# Refining a minibinder against a HEPN AbiU2-like domain-containing protein

The target is a HEPN AbiU2-like domain-containing protein from Flavobacteriaceae.

Target sequence: MDEKTTERLLKNYYNARKSWEGWCYLNNIHLKKNNSSIREYVDQNELLYHCRYLLLKDLHIELYKIIKDKNSTSRDNIFKLLRSIGSKEAIQLINELNDFKSELDSLTNTRDKFYAHLDEDYEDFLKSFEIENYYKTFEYIESAIMILGKEKELKELLKKIPSRDEFELKI

Starting binder sequence: MTKKEMLDKIQKAVNQLEQFEDPDDFDSQMQYFEAMAKYVRNSDEYSDEDKKELLKEIEKAIKLAKKEKKKVEKKIKKEKNN

Predicted complex (target, then binder):
């Protein structure tokens, strides 16, 4: 396995996960310390509203690099990396990813929609937003990283990524 | 995985070929077929005869994907000339 290819996957995962945790905090998504005023404060603070939008946009940019199955580039998506291994676990995960393909395509298409729209389209995004697709997508990416033999590296990244429950805005 | 489970995965992947409109999707599917072939070759789960049969089916699937890719490429070229 080319070490450079797995390093790019881990970097993209790290960036996507950080943006997801930050966005979830600023949207009051599944927080242990529930503070319903966080979302309302962000909605009315122009800078924080923009930061939340940028986190969502970065999430989709980084996820696209990981989950878009595109052969014509040197990009190292999980499909391409799993096919190169050809283990039982890799074949089984590719099959699961293929069954989940419409949900993955929704995420990759959302990147394109966000680039065409500004912040006023956030409510339209929420209408089609399926949070379980994001959780499941991260589970599949993490499974791919482990199948690629990078479980130790994944554990190290998870220690560095701030949990949504570790953020604390002073309002 | 059993011979039957592998044959089912091969057939499922073959059935997906008819849905592809982008030539790149055929390349992706051929890589998936090559991954299955790699697994079959290296597995202790199959007899030599079963490996031979499975690899033959995978080779057939790859040839079909190449054929279908060419049909789609010709369709795209024809549409550009209109």
């Amino acid at each position: 396995m080319d070490e450079k290819t797995t390093e790019r996957l881990l970097k993209n995962y790290y960036n996507a996960r950080k943006s997801w945790e930050g966005w979830c905090y600023l949207n009051n998504i599944h927080l242990k310390k529930n503070n319903s005023s966080i979302r309302e404060y962000v909605d009315q603070n122009e800078l924080l509203y923009h930061c939340r939008y940028l986190l969502l946009k970065d999430l989709h940019i980084e996820l696209y690099k990981i989950i878009k199955d595109k052969n014509s580039t040197s990009r190292d998506n999980i499909f391409k990396l799993l096919r190169s291994i050809g283990s039982k676990e890799a074949i089984q995960l590719i099959n699961e990813l293929n069954d989940f393909k419409s949900e993955l395509d929704s995420l990759t298409n959302t990147r394109d929609k966000f680039y065409a729209h500004l912040d006023e389209d956030y409510e339209d995004f929420l209408k089609s937003f399926e949070i379980e697709n994001y959780y499941k997508t991260f589970e599949y990416i993490e499974s791919a990283i482990m199948i690629l033999g990078k479980e130790k590296e994944l554990k190290e990244l998870l220690k560095k990524i701030p949990s949504r429950d570790e953020f604390e805005l002073k309002i | 995985m059993t011979k039957k489970e592998m044959l089912d995965k091969i057939q499922k992947a073959v059935n997906q070929l008819e849905q592809f409109e982008d030539p790149d999707d055929f390349d992706s599917q051929m890589q998936y077929f090559e991954a299955m072939a790699k697994y079959v070759r290296n597995s202790d789960e199959y007899s030599d005869e079963d490996k031979k049969e499975l690899l033959k089916e995978i080779e057939k699937a790859i040839k079909l994907a190449k054929k279908e890719k060419k049909k789609v490429e010709k369709k795209i070229k024809k549409e550009k000339n209109n």

All structures and binding outcomes described here are computed, not measured.

## 1. D24P

Binder D24, in helix 2, rests against target N71 and hydrogen-bonds to the backbone of N71 and S72. Its own backbone also bonds to N71.

Replacing it with proline brings a large predicted loss, so the starting design remains the running best. No reliable binding pose emerges. Proline lacks both a backbone NH and a polar side chain, so it probably cannot sustain these bonds.

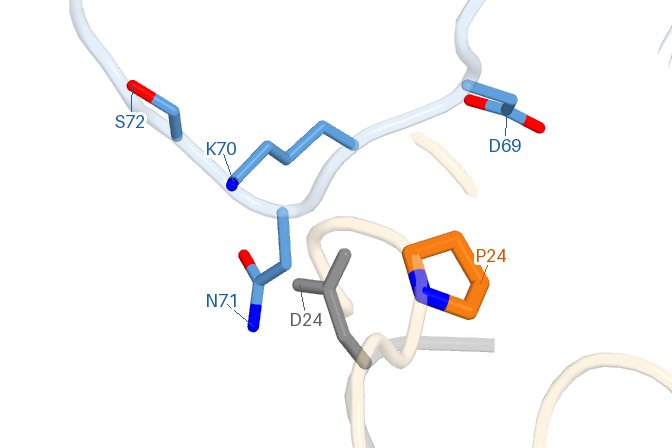
D24P is shown near target D69, K70, N71 and S72, with the old side chain gray, the new one orange and target residues blue. In every panel, a dashed line is a polar contact in that particular model; a bond that most other predictions lack is treated as absent in the text.

## 2. Q31G and Y32L

In binder helix 2, Q31 hydrogen-bonds to target N71 and R83 and leans on R83, while Y32 lies against target I94.

Computed binding is essentially unchanged, and neither replacement is kept. G31 only grazes R83, but L32 meets target I91 and I94. Binder helix 1 also trades contacts, gaining hydrogen bonds through K9 and Q16 and losing one through K12. Gains may offset losses, though the two effects cannot be separated.

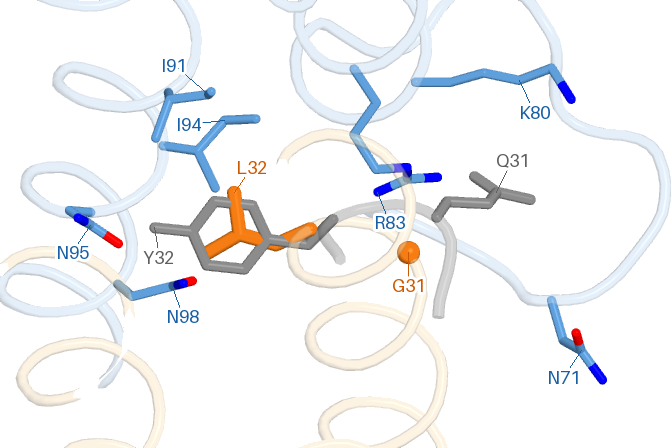
Q31G and Y32L are shown with target residues including N71, R83, I91 and I94.

## 3. S28D

The small serine at binder position 28, in helix 2, hydrogen-bonds to target D69 and N71.

Aspartate is strongly disfavored by the calculation and is dropped. The binder can no longer be placed with confidence. A likely cause is repulsion between the new carboxylate and D69, which a neutral hydroxyl avoids.

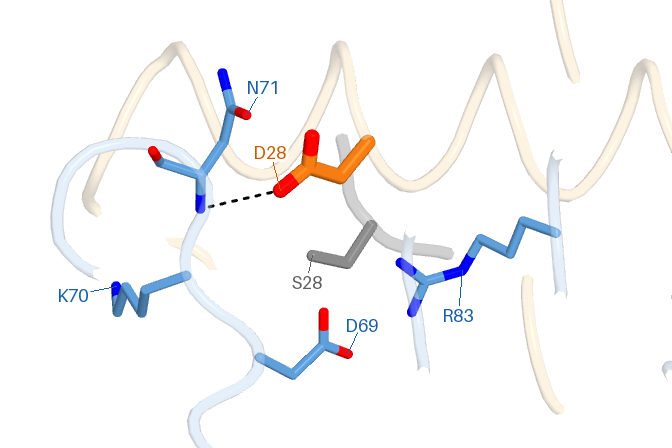
S28D is shown beside target D69, K70, N71 and R83.

## 4. A35H

Further along helix 2, binder A35 tucks its methyl group against target R83.

With histidine, the modelled interaction gets much weaker, and alanine stays. There is no dependable pose to inspect, but the ring may be too bulky for a spot where the helix approaches the target closely.

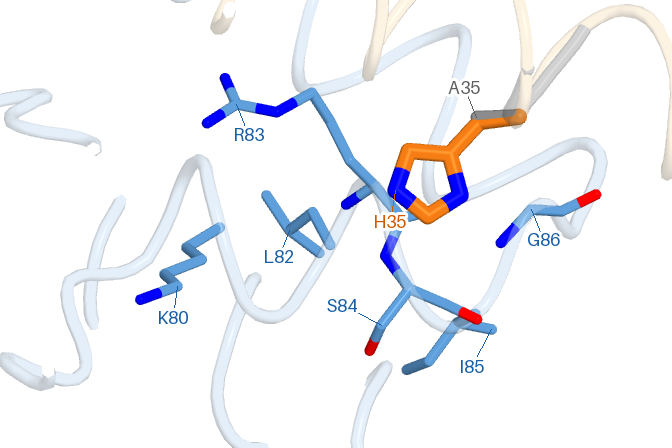
The A35H variant is laid onto the earlier design's pose, near target residues including K80, R83 and S84.

## 5. Q31E

Binder Q31 uses its neutral amide to hydrogen-bond to target N71 and R83. Glutamate has a similar shape but carries a negative charge.

Computed binding goes up, and this variant becomes the running best. E31 keeps the bond to N71 and the packing against R83, while forming salt bridges with target K80 and R83. Binder D24 also gains contact with target S72. The benefit probably comes from placing an acid within reach of two basic side chains.

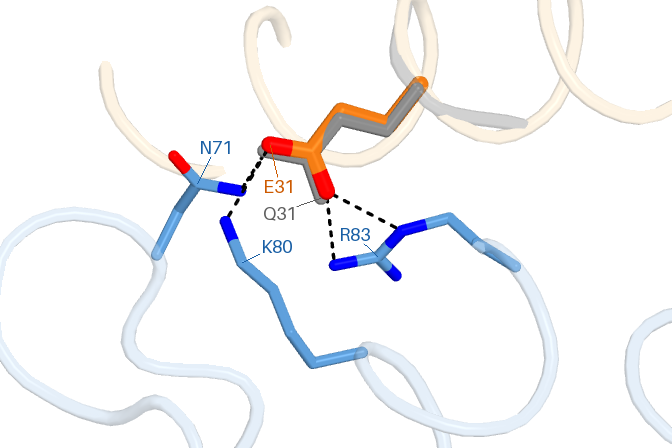
Q31E is shown with target N71, K80 and R83.

## 6. D27H

Binder D27, one helical turn before E31, sits against target N71.

Histidine is predicted to be harmful and is not adopted. H27 adds a hydrogen bond to N71, but binder D24 loses its bonds and packing with target S72. The new bond may not repay the disturbance nearby.

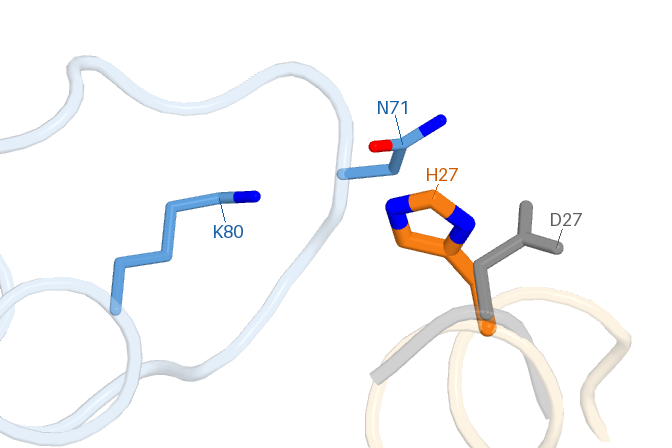
D27H is shown next to target N71 and K80.

## 7. E31A

Binder E31 pairs with target K80 and R83 and hydrogen-bonds to N71. Alanine trims it to a methyl group.

Computed binding goes down sharply, so glutamate stays. A31 still touches R83, but the salt bridges and hydrogen bond disappear, as do binder D24's contacts with target S72. Packing alone seems a poor substitute for the carboxylate.

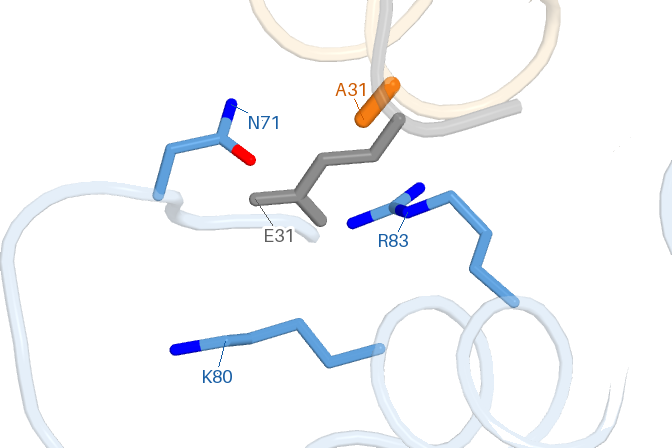
E31A is shown with target N71, K80 and R83.

## 8. D27N and E31D

This variant neutralizes binder D27, which touches target N71, and shortens binder E31, which engages target N71, K80 and R83.

The modelled interaction gets weaker, and the pair is discarded. N27 still rests on N71, whereas D31 hardly reaches N71 or R83. Binder D24 and S28 also lose hydrogen bonds. Charge without sufficient length appears inadequate at position 31, although D27N may share the blame.

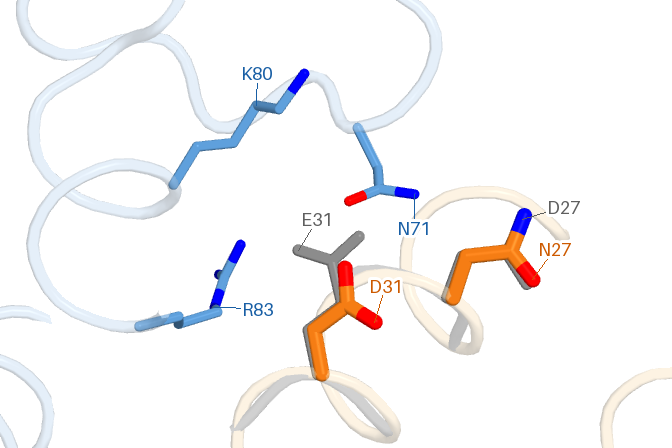
D27N and E31D are shown near target N71, K80 and R83.

## 9. K12R and E31G

Binder K12, in helix 1, hydrogen-bonds to target N95 and forms a salt bridge with target D99. Binder E31 bridges to target K80 and R83.

The result is a large predicted loss, and the running best stands. R12 keeps the D99 bridge but not the N95 bond, and G31 scarcely meets R83. New contacts from binder Q16, F20 and D25 do not compensate. Given the alanine variant, losing the glutamate is the likelier cause.

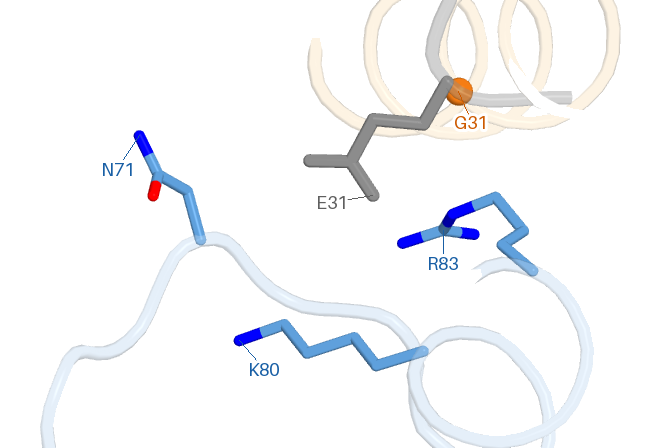
E31G is shown facing target N71, K80 and R83.

## 10. S28D and M36A

Both replacements fall in binder helix 2, where S28 bonds to target D69 and N71, and M36 lies against target I91.

The calculation strongly disfavors the pair, and neither is retained. No trustworthy pose is found. Since S28D alone did the same in the starting design, this says little about shortening M36.

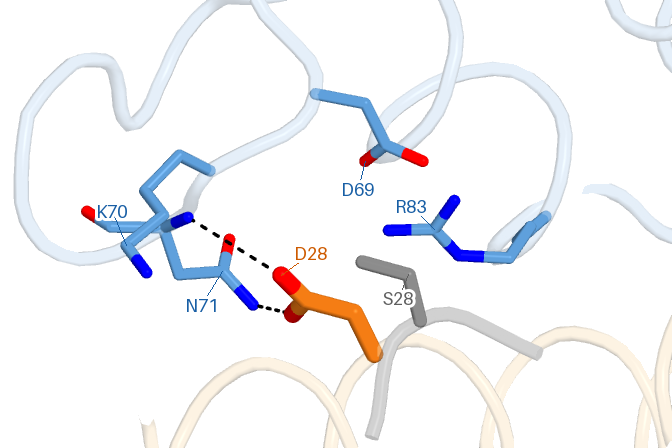
S28D is shown among target D69, K70, N71 and R83.

## 11. M6L and Q29R

Binder M6, in helix 1, only brushes target I91. Binder Q29, in helix 2, has no consistent contact with the target.

Together the replacements give a predicted gain, and they join Q31E in the running best. R29 lies against target N98, while L6 makes no lasting target contact. Binder K9, Q16 and F20 gain contacts with target Q92, D99 and K101, respectively, as binder D24 loses contacts with target N71 and S72. Arginine's reach may help, or leucine may subtly shift the helices; neither is tested alone.

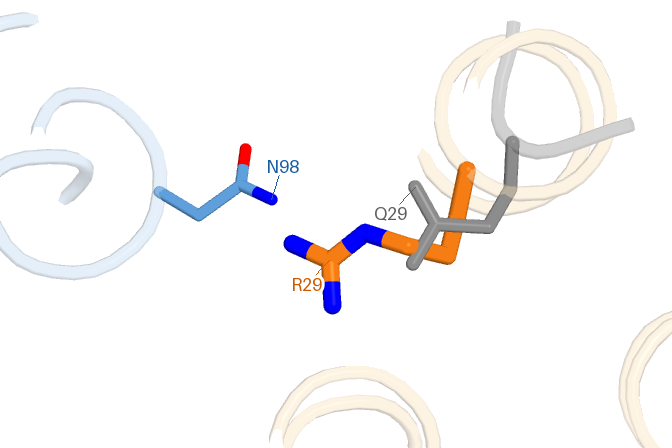
Q29R is shown with target N98.

## 12. E31T

In the running best, binder E31 presses against target R83 and forms a salt bridge with it.

Threonine is predicted to be very harmful and is set aside. The binder's placement becomes uncertain. This short, neutral side chain cannot form the bridge, and its branching may also suit the helix poorly.

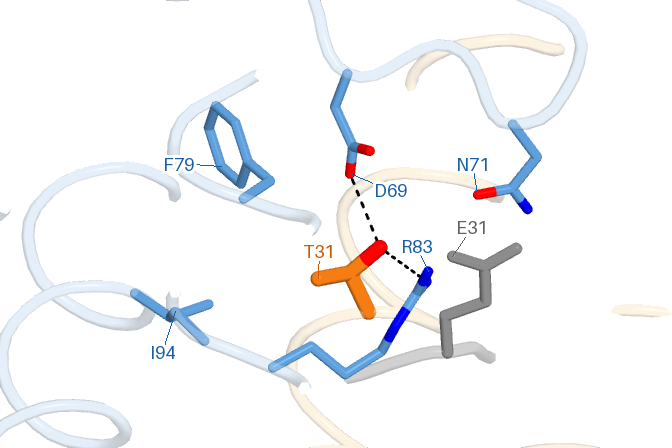
E31T is shown with target D69, N71, F79, R83 and I94.

## 13. S28D and K38Q

Binder S28 now hydrogen-bonds to both the backbone and side chain of target D69. Binder K38, in helix 2, makes only glancing contact with target S84.

Computed binding falls steeply, leaving the running best in place. The variant has no convincing pose. Repulsion from D69 is again the simplest explanation, and the effect of K38Q remains unknown.

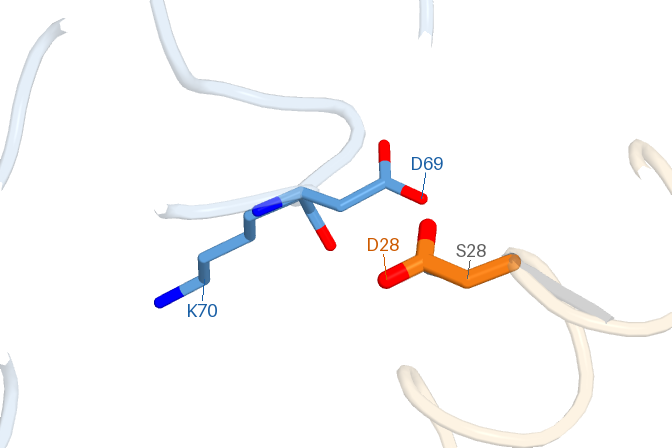
S28D is shown near target D69 and K70, with the variant laid onto the earlier design's pose.

## 14. S28D and Y39H

Binder S28 bonds to target D69, while Y39, further along helix 2, rests its ring against target S87, K88 and I91.

The modelled interaction becomes far weaker, and both replacements are rejected. Again the complex cannot be modelled reliably. Histidine might cover that surface less well than tyrosine, but S28D could explain the whole loss.

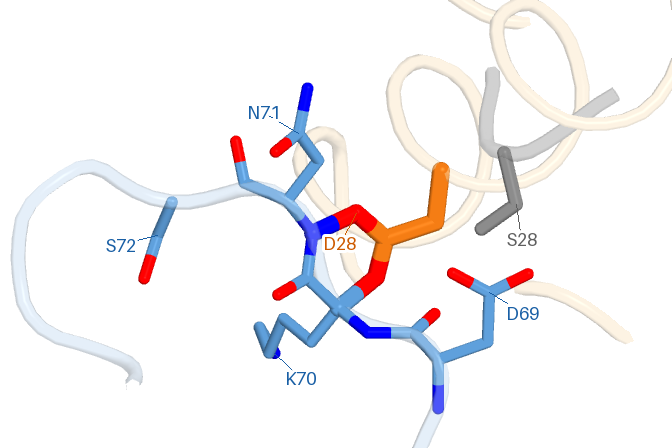
S28D is shown alongside target D69, K70, N71 and S72.

## 15. Q16Y

Binder Q16, in helix 1, hydrogen-bonds to target D99.

Tyrosine is disfavored by the calculation, so glutamine stays. Y16 only skims target N98 and D99, and binder F20 and D25 lose their contacts with target K101, including D25's salt bridge. The rigid ring may miss the hydrogen-bond geometry and nudge this edge of the binder away.

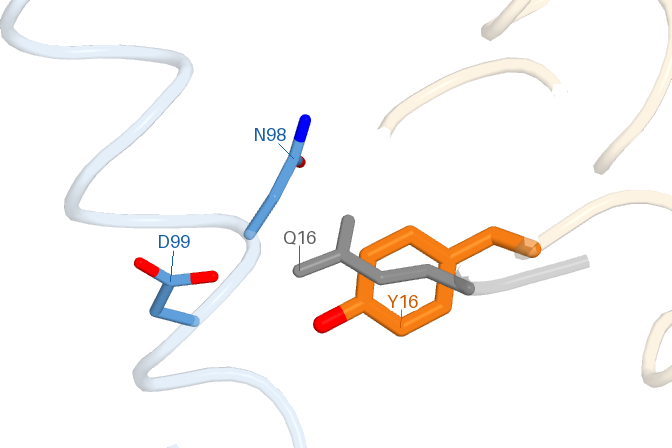
Q16Y is shown beside target N98 and D99.

## What the target wants from a binder

The best design carries M6L, Q29R and Q31E. Its predicted binding is much stronger than that of the starting design, and its interface is modelled with confidence.

Final sequence: MTKKELLDKIQKAVNQLEQFEDPDDFDSRMEYFEAMAKYVRNSDEYSDEDKKELLKEIEKAIKLAKKEKKKVEKKIKKEKNN

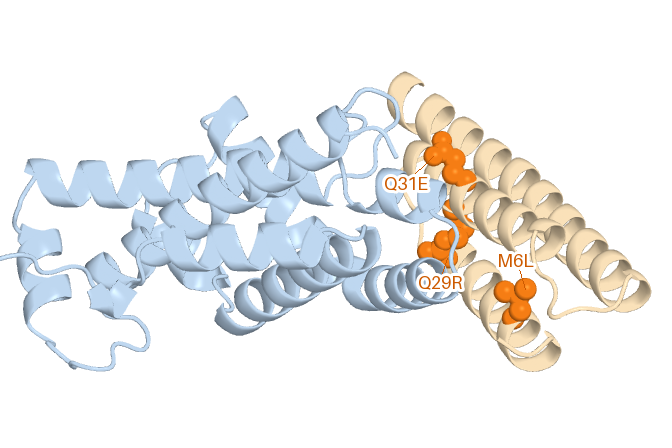
The final complex is shown with the target pale blue, the binder pale orange and side chains that differ from the start as orange spheres.

The predictions favor a binder whose helix 2 presents a small, neutral hydrogen-bonding S28 to target D69, and both a long, acidic E31 and a compact A35 to target R83. They also favor R29, beside target N98, in combination with L6.

Binder Y32, M36 and Y39 cover the target surface around I91 and I94 with large hydrophobic or aromatic side chains, although none is tested alone. Along the polar edge, binder K12 and Q16 engage target D99, while binder F20 and D25 meet target K101.

The calculations argue most strongly against proline at binder position 24, aspartate at 28, short neutral residues at 31 and a bulky histidine at 35. They also disfavor histidine at 27, tyrosine at 16, and N27 combined with D31.